User: What part of the target does this nanobody cover at the start? The target is immunity protein 50 of a polymorphic toxin system, from Actinoplanes; the sequence may be one domain of it.
Target: MTGWTQALGNPEGILAVYGGEPPELAAVHVHEVTLHRDGPSLTVTVDLPVFPARPPAKWVRERYDVVQIQLRFFGLTDVELRGFGTDPMADIVLSPGDPVRVEIVSPVLTLTASAGFVDVAGISAYQAAGSR
Starting nanobody: QVQLVESGGGLVQAGGSLRLSCAASGFTAPISTAYWYRQAPGKEREWVAAINLPSGIARYADSVKGRFTISRDNAKNTVYLQMNSLKPEDTAVYYCNVQTIDGSPTYPDYWGQGTQVTVSA

Predicted starting complex, target first:
């Protein structure tokens, strides 16, 4: 029941993983911000704050406990990025529209951008360090 | 195993129309989004249009809005780009690409050969 999936061009995958209830993009760990001249495009790699209640069987077998996604923005304009660090924890707002807007805000990182389109380019999982 | 085949390009005069096709096959998961890109000689590849295949909702780059229409035929697993009111600056090789919904791989690595569109003045 999160508003951010309403901005996606391809919400079906993330909704399926979470049974229709993906977490809010609040206090998420931002791993990568990548600008590509092809597109032009922006990819933001983040860990979601909540693991799904009914994860895929492979994720249970592998003892994964963190879900990671890539948000990919196409037709990118108006990019501003200030700061970064080894573990930025941010709130992310996706605003649907034409253009789509993204705002990533934390004490050490601020990113804003406009794009023609945003999708989830990948959904993966891993086992966090120190988790057993 | 995964194949993307673009077709429908050609030479056309300014103001003319062309319809491009992208046939997709060999995917093991449902396709969620299809894209058209183009690359003019000496320039970077730029995004042109995208369509969500289940819903049919489409988005366009500003440079083509009102002139190009992306559409799908899910029964044929084919995506189209109808290009009207063509201009010389639309001259490029046009590529399609797709993304599946299953969360793997992290983004599309497959490109077809593209189809050349040449618009003469």
């Amino acid at each position: 029941m999160t508003g951010w999936t309403q901005a996606l061009g391809n919400p079906e995958g993330i909704l399926a993983v979470y049974g229709g209830e993906p977490p809010e993009l609040a206090a998420v760990h931002v791993h990568e911000v990548t600008l590509h001249r092809d597109g032009p495009s922006l990819t933001v790699t983040v860990d979601l704050p909540v693991f799904p209640a009914r994860p895929p069987a492979k994720w249970v077998r592998e003892r994964y406990d963190v879900v990671q996604i890539q948000l990919r923005f196409f037709g990118l304009t108006d990019v501003e990025l200030r700061g970064f660090g080894t573990d930025p924890m941010a709130d992310i707002v996706l605003s649907p529209g034409d253009p789509v807007r993204v705002e990533i805000v934390s004490p050490v990182l601020t990113l804003t951008a406009s794009a023609g389109f945003v999708d989830v380019a990948g959904i993966s999982a891993y086992q966090a360090a120190g988790s057993r | 195993q995964v194949q993307l085949v673009e077709s429908g390009g050609g030479l056309v005069q300014a103001g003319g129309s062309l319809r491009l096709s992208c046939a997709a096959s060999g995917f093991t998961a449902p396709i969620s989004t299809a894209y058209w890109y183009r690359q003019a000689p000496g320039k970077e590849r730029e995004w042109v249009a995208a369509i969500n295949l289940p819903s049919g909702i489409a988005r366009y780059a500003d440079s083509v809005k009102g002139r190009f229409t992306i559409s799908r035929d899910n029964a044929k697993n084919t995506v189209y780009l109808q290009m009207n009111s063509l201009k010389p600056e639309d001259t490029a090789v046009y590529y399609c690409n797709v993304q599946t919904i299953d969360g793997s791989p992290t983004y599309p690595d497959y490109w077809g050969q593209g189809t050349q569109v040449t618009v003469s003045a």

Expert: It covers a patch with a ridge of aromatic and glycine residues at its center: the target's Phe74, Gly75, Gly116 and Phe117. Charged residues surround it: Glu12 on a helix, Arg72 and Asp119 on strands, and Arg37, Asp38 and Asp98 in loops. The nanobody's Thr33, Tyr35, Trp47, Ala50 and Arg59 pack on Phe117, while framework Glu44 pairs with Arg37 and framework Lys65 with Asp98. Numbers run sequentially along each chain, not by an antibody scheme. Every structure and outcome discussed here comes from a structure prediction model; no assay has measured binding.

User: The first trial changes two CDR2 residues, asparagine 52 to phenylalanine and proline 54 to phenylalanine. Asn52 hydrogen-bonds to the target's Glu12 and the backbone of Gly9, and Pro54 packs on Glu12. Does the double variant enhance binding?

Expert: No, it is predicted to reduce binding. The model settles on no reliable pose, so there are no new contacts to read. One plausible reason is that phenylalanine 52 cannot replace asparagine's side-chain hydrogen bonds. The starting design remains the incumbent.

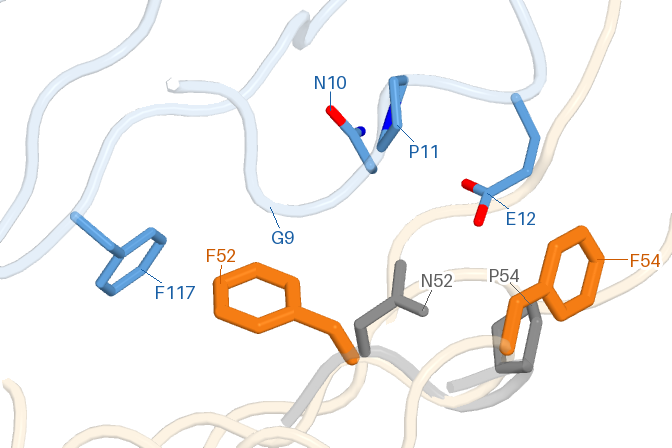
Asparagine 52 to phenylalanine and proline 54 to phenylalanine, old side chains gray and new ones orange, near the target's Gly9, Asn10, Pro11, Glu12 and Phe117 in blue. Here and below, any dashes link polar atoms that lie close in one sampled model; the description keeps to bonds found in a majority of the models.

User: Next come isoleucine 57 to phenylalanine in CDR2 and aspartate 109 to glutamate in CDR3. Neither old side chain holds a steady contact with the target. Do these substitutions make a weaker binder?

Expert: No, a much stronger one, by prediction. Phe57 now packs on the target's Gly9 and Phe117, and Glu109 forms a salt bridge with Arg72. The likely reason is reach: a larger aromatic ring and a longer acid find partners the old residues missed. The trial cannot divide the credit. Both substitutions carry forward in the new incumbent.

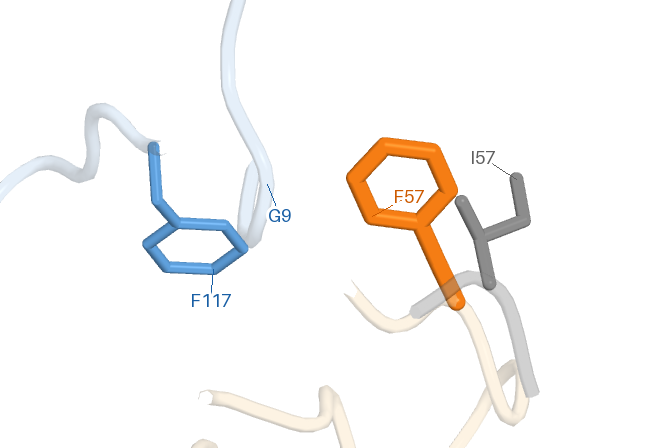
Isoleucine 57 to phenylalanine beside the target's Gly9 and Phe117.

User: Describe the change in predicted affinity from asparagine 52 to valine with threonine 106 to alanine. Asn52 still bonds to Glu12 and the Gly9 backbone; Thr106, in CDR3, hydrogen-bonds to and packs on the target's Gln70.

Expert: Predicted affinity falls sharply. Val52 packs on Gly9 and Phe117 but makes no hydrogen bond, and Ala106 has no steady contact. Both new side chains are nonpolar, so lost polar contacts probably contribute, though the two effects cannot be separated. The incumbent stays.

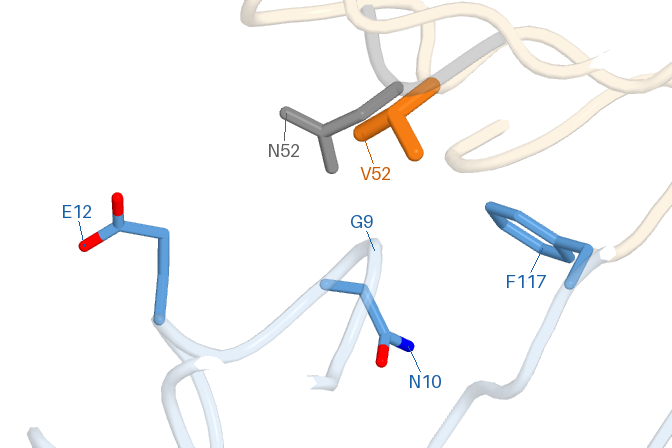
Asparagine 52 to valine near the target's Gly9, Asn10, Glu12 and Phe117.

User: Does alanine 50 to phenylalanine, together with glutamate 109 to aspartate, enhance binding? Ala50, in CDR2, packs on Phe117, and Glu109 holds the salt bridge with Arg72.

Expert: No, predicted binding is essentially unaltered. Phe50 packs on Gly9, Phe117 and Asp119, but Asp109 loses the salt bridge. The pose shifts too, and Tyr35 gives up its packing on Phe74 and Phe117. Gains and losses may roughly cancel. Neither substitution is kept.

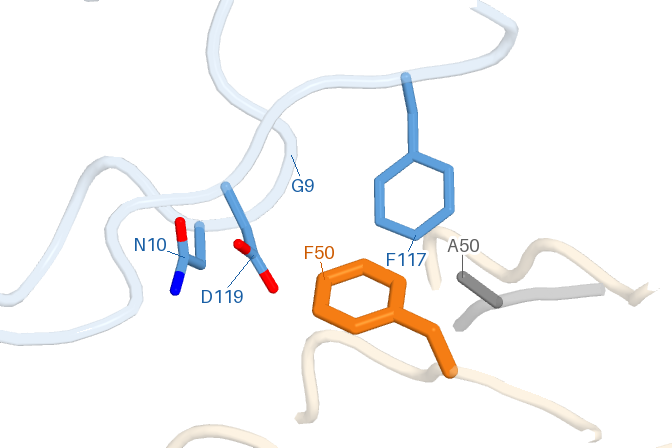
Alanine 50 to phenylalanine near the target's Gly9, Asn10, Phe117 and Asp119.

User: Does a CDR3 pair, glutamine 99 to proline and threonine 106 to serine, make this a weaker binder? Gln99 hydrogen-bonds to the backbone of Val120 and Ala121 and packs on Ala121; Thr106 contacts Gln70.

Expert: Yes, much weaker by prediction. Pro99 still packs on Ala121, but its side chain cannot supply glutamine's hydrogen bonds, a likely part of the cost. Ser106 makes no steady contact, and the shifted pose loses Thr33's packing on Phe117. The incumbent is unchanged.

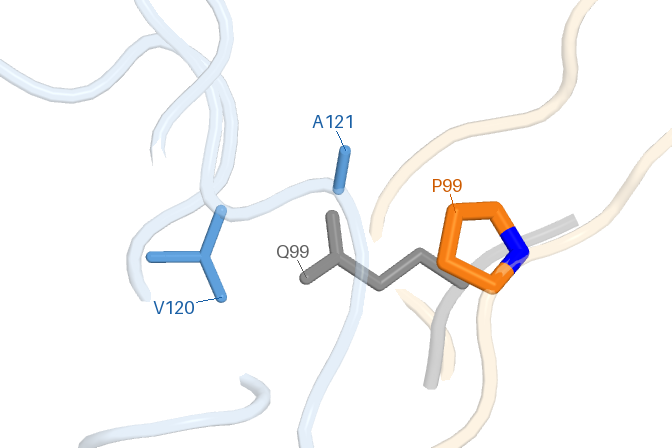
Glutamine 99 to proline near the target's Val120 and Ala121, with the old binder laid onto the new pose.

User: Describe the change in predicted affinity from serine 32 to histidine and threonine 106 to isoleucine. Ser32, in CDR1, only brushes the target's Asn10 and Glu12, while Thr106 contacts Gln70.

Expert: Predicted affinity drops a long way. No trustworthy pose emerges, so the contacts cannot explain the loss or assign it to either residue. The incumbent stands.

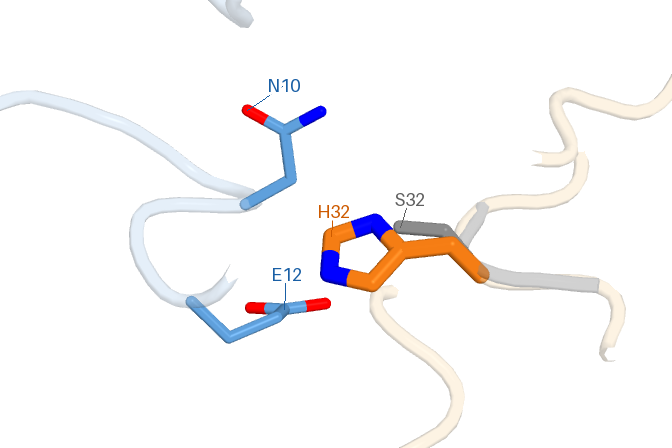
Serine 32 to histidine near the target's Asn10 and Glu12, with the variant laid onto the earlier design's pose.

User: Would asparagine 52 to tyrosine and glutamine 99 to phenylalanine enhance binding? The old residues hydrogen-bond to Glu12 and to the backbone of Gly9, Val120 and Ala121.

Expert: No, they are predicted to reduce it greatly. Again the model finds no dependable pose. Two bulky aromatics replace two compact polar side chains, so poor fit is a reasonable suspicion, but not one the contacts can confirm. The incumbent is retained.

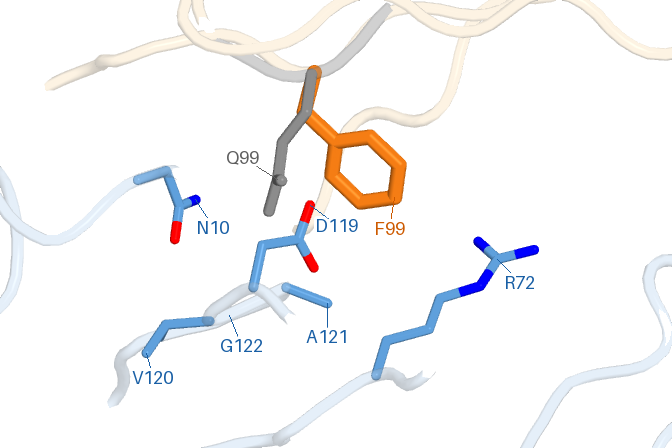
Glutamine 99 to phenylalanine near the target's Asn10, Arg72, Asp119, Val120, Ala121 and Gly122, with the variant laid onto the earlier design's pose.

User: Does serine 32 to aspartate, with threonine 106 to isoleucine, make a weaker binder? Ser32 lightly touches Asn10 and Glu12, and Thr106 contacts Gln70.

Expert: Yes, far weaker in the prediction. Asp32 hydrogen-bonds to the backbone of Gly13 but sits close to Glu12, where like charges probably repel. Ile106 has no steady contact, and the shifted pose loses packing by Thr33 and Tyr35 on Phe117. The incumbent stays.

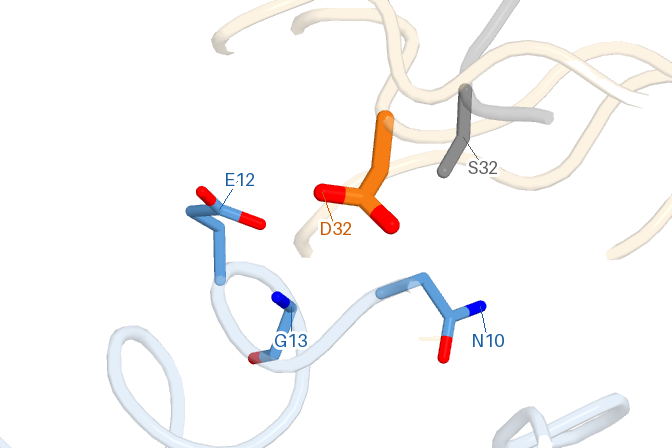
Serine 32 to aspartate near the target's Asn10, Glu12 and Gly13.

User: Describe the change in predicted affinity from proline 105 to phenylalanine and threonine 106 to arginine, both in CDR3. Pro105 just grazes Ile123 and Ser124; Thr106 contacts Gln70.

Expert: Predicted affinity rises strongly. Phe105 packs on the target's Gly13, Ala16, Val17, Pro56 and Ile123, probably because a large aromatic ring suits this mostly nonpolar surface. Arg106 makes no steady contact, so its own effect is unclear. Nearby, Tyr107 now packs on Val120 and Ala121. Both substitutions join the incumbent.

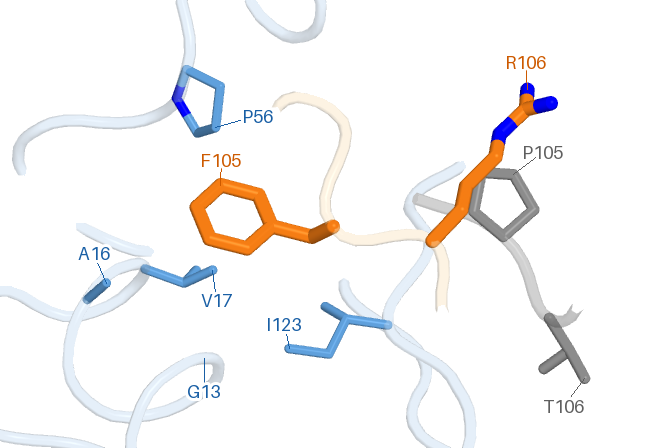
Proline 105 to phenylalanine and threonine 106 to arginine near the target's Gly13, Ala16, Val17, Pro56 and Ile123, with the old binder laid onto the new pose.

User: Does threonine 33 to valine with arginine 59 to glutamate enhance binding? Thr33, in CDR1, packs on Phe117. Arg59, in CDR2, packs on Gly116 and Phe117 and forms a salt bridge with Asp98.

Expert: No, binding is predicted to be much reduced, with no pose the model can support. Reversing the charge at 59, opposite Asp98, is a likely problem, though valine 33 is not cleared of blame. The incumbent holds.

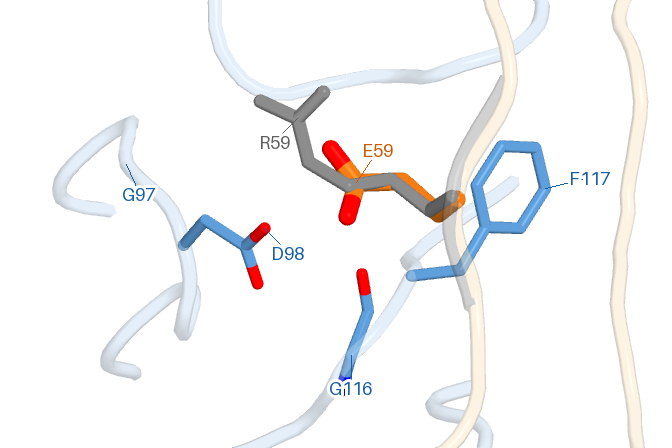
Arginine 59 to glutamate near the target's Gly97, Asp98, Gly116 and Phe117, with the variant laid onto the earlier design's pose.

User: Does isoleucine 101 to leucine with glutamate 109 to phenylalanine make a weaker binder? Both are in CDR3; Ile101 barely reaches Gly13, and Glu109 pairs with Arg72.

Expert: Yes, considerably weaker by prediction. Leu101 packs on Glu12 and Gly13, but Phe109 merely packs on Arg72. An uncharged ring cannot replace the salt bridge, which may account for much of the loss. Phe105 also loses Gly13. Neither substitution is adopted.

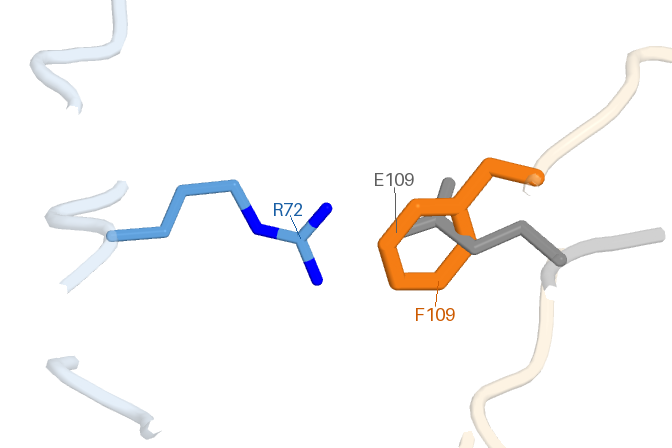
Glutamate 109 to phenylalanine beside the target's Arg72.

User: Describe the change in predicted affinity from glutamine 99 to serine and glutamate 109 to aspartate. Gln99 now hydrogen-bonds to Asn10 and the Val120 backbone, and Glu109 pairs with Arg72.

Expert: Predicted affinity falls, though less drastically than in the previous trial. Ser99 makes only faint contact with Arg72 and Asp119, and Asp109 has no steady partner. Both side chains are shorter, so lost reach is the probable reason. The pose shifts as well, and the incumbent remains.

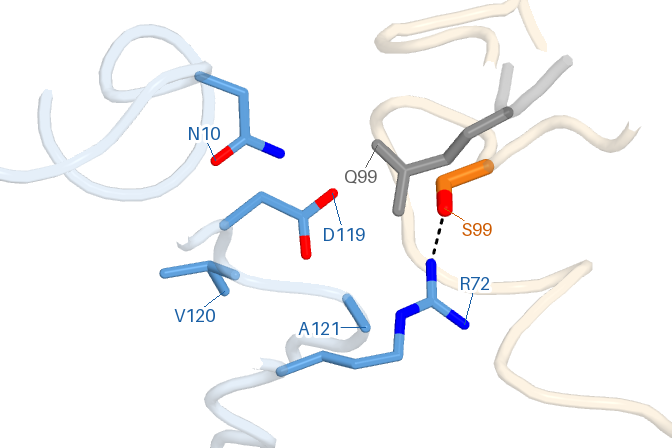
Glutamine 99 to serine near the target's Asn10, Arg72, Asp119, Val120 and Ala121.

User: Would asparagine 52 to glutamate and serine 104 to proline enhance binding? Asn52 bonds to Glu12 and the Gly9 backbone; Ser104, in CDR3, skims Lys58 and Ile123.

Expert: No, the prediction is a large reduction, in a different pose. Glu52 packs on Asn10 and Glu12 and hydrogen-bonds to Glu12's backbone, yet its charge lies close to Glu12's own, a likely penalty. Pro104 still has only marginal contacts. The incumbent is kept.

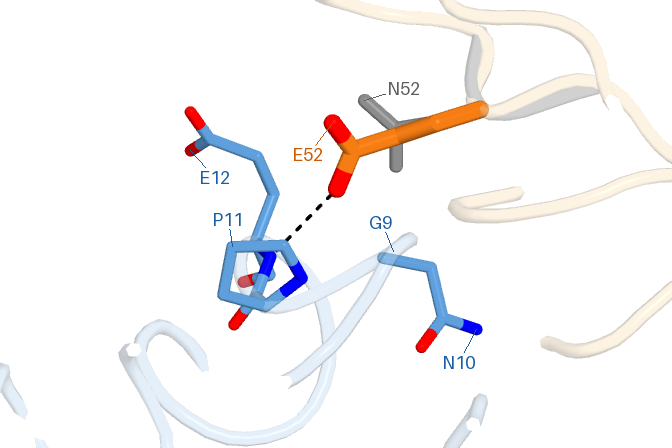
Asparagine 52 to glutamate near the target's Gly9, Asn10, Pro11 and Glu12, with the old binder laid onto the new pose.

User: Does threonine 33 to isoleucine with phenylalanine 105 to alanine make a weaker binder? Thr33 packs on Phe117; Phe105 packs on Gly13, Ala16, Val17, Pro56 and Ile123.

Expert: Yes, much weaker, the model predicts. Ile33 packs on Gly9, Asn10 and Phe117, but Ala105 is left with a slight touch on Ile123. Alanine is probably too small to cover that surface. Phe57 also loses its packing on Gly9 and Phe117. The incumbent stays.

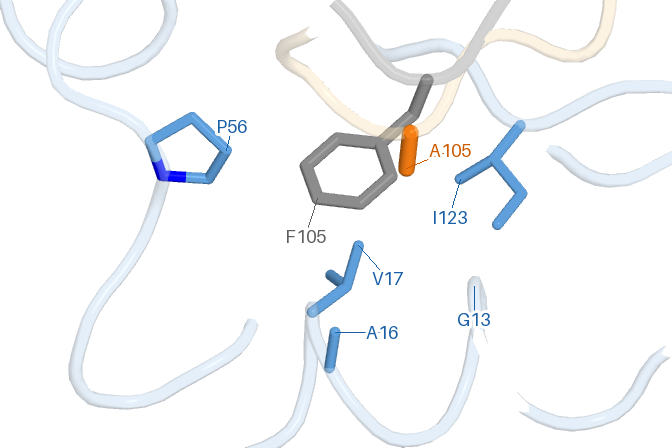
Phenylalanine 105 to alanine near the target's Gly13, Ala16, Val17, Pro56 and Ile123.

User: Describe the change in predicted affinity from tyrosine 107 to lysine and glutamate 109 to tryptophan in CDR3. Tyr107 packs on Val120, Ala121, Gly122 and Ile123; Glu109 pairs with Arg72.

Expert: Predicted affinity falls steeply. Lys107 only skirts Gln70, while Trp109 packs on Arg72 and Phe74 without a salt bridge. Losing tyrosine's packing and glutamate's charge probably both matter. In the shifted pose, Phe105 also loses Gly13 and Ala16. The incumbent is unchanged.

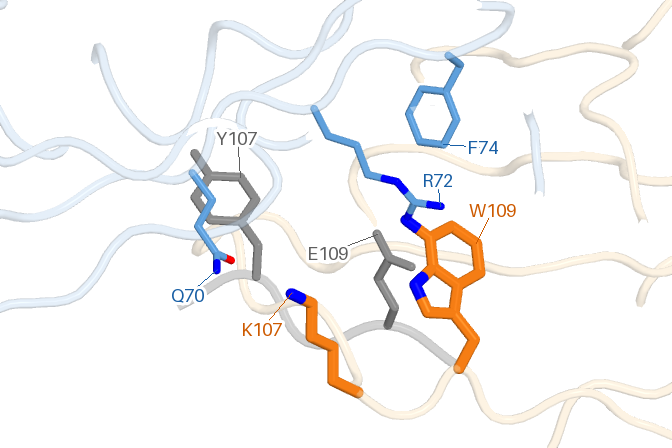
Tyrosine 107 to lysine and glutamate 109 to tryptophan near the target's Gln70, Arg72 and Phe74, with the old binder laid onto the new pose.

User: Does asparagine 52 to glutamate with tyrosine 107 to arginine enhance binding? The old residues are the Glu12 and Gly9 hydrogen-bonder and the one packed along Val120 to Ile123.

Expert: No, it is predicted to reduce binding severely, and no credible pose appears. Glutamate 52 would again bring negative charge toward Glu12, a possible cause, but arginine 107 may be equally costly. The incumbent remains.

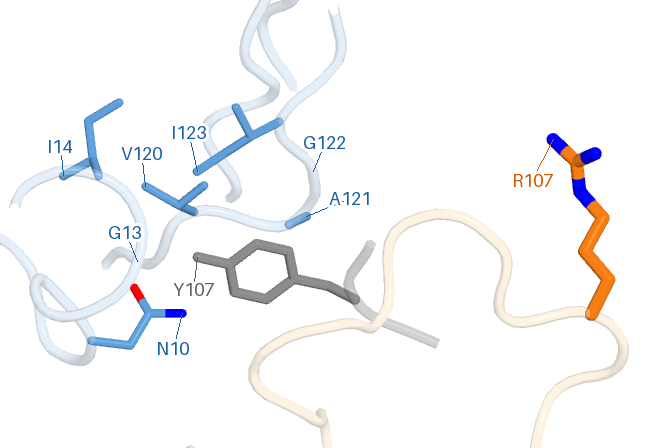
Tyrosine 107 to arginine near the target's Asn10, Gly13, Ile14, Val120, Ala121, Gly122 and Ile123, with the variant laid onto the earlier design's pose.

User: Does serine 32 to asparagine with isoleucine 101 to leucine make a weaker binder? Ser32 lightly touches Asn10 and Glu12, and Ile101 barely meets Gly13.

Expert: No, a stronger one, by a clear predicted margin. Asn32 hydrogen-bonds to Glu12, and Leu101 packs on Glu12 and Gly13. A neutral polar side chain probably suits Glu12 well, but the benefit belongs to the pair as tested. Both substitutions are carried forward.

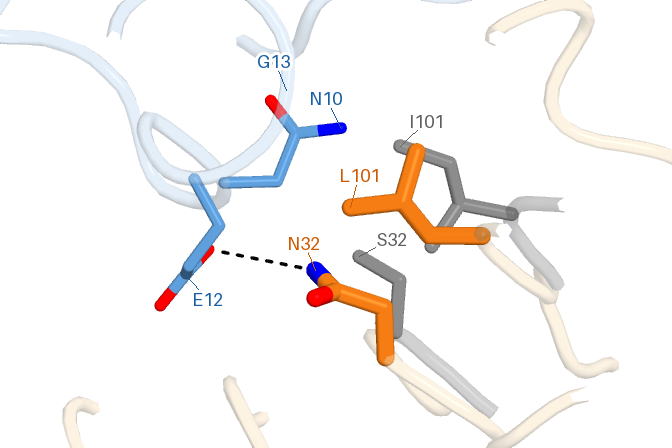
Serine 32 to asparagine and isoleucine 101 to leucine near the target's Asn10, Glu12 and Gly13.

User: Which design is the overall best, and what does it contain?

Expert: It is this last incumbent, predicted to bind far better than the start. It carries Asn32, Phe57, Leu101, Phe105, Arg106 and Glu109.
Best design: QVQLVESGGGLVQAGGSLRLSCAASGFTAPINTAYWYRQAPGKEREWVAAINLPSGFARYADSVKGRFTISRDNAKNTVYLQMNSLKPEDTAVYYCNVQTLDGSFRYPEYWGQGTQVTVSA

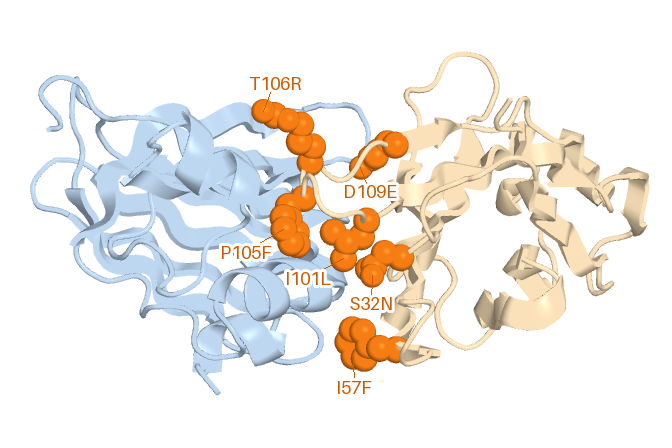
The whole complex, target pale blue and nanobody pale orange, with side chains that differ from the start as orange spheres.

User: So what does this target want from a binder?

Expert: The predictions favor a large aromatic at 105, covering the target's Gly13, Ala16, Val17, Pro56 and Ile123, and tyrosine at 107, packed along the neighboring strand. They also favor phenylalanine at 57, against Gly9 and Phe117, though it was tested only alongside glutamate 109.

Around that packing, polar side chains need the right length and charge. Asparagine at 52 serves Glu12 and the Gly9 backbone; every replacement tried there scores worse, always with a second substitution. Glutamine at 99 follows the same pattern. Near Glu12, position 32 favors neutral asparagine over aspartate. Glutamate at 109 suits Arg72; aspartate loses the salt bridge, although that change is tolerated alongside phenylalanine 50. Keeping arginine at 59, near Asp98, and threonine at 33, on Phe117, also looks prudent, but neither was tested alone.

What to avoid is negative charge near Glu12 or Asp98, a small residue at 105, and lysine or arginine at 107. Leucine at 101 adds contact but does not rescue the loss of glutamate 109. Position 106 remains unresolved: its contact with Gln70 is absent from the best design, so that contact is evidently not essential.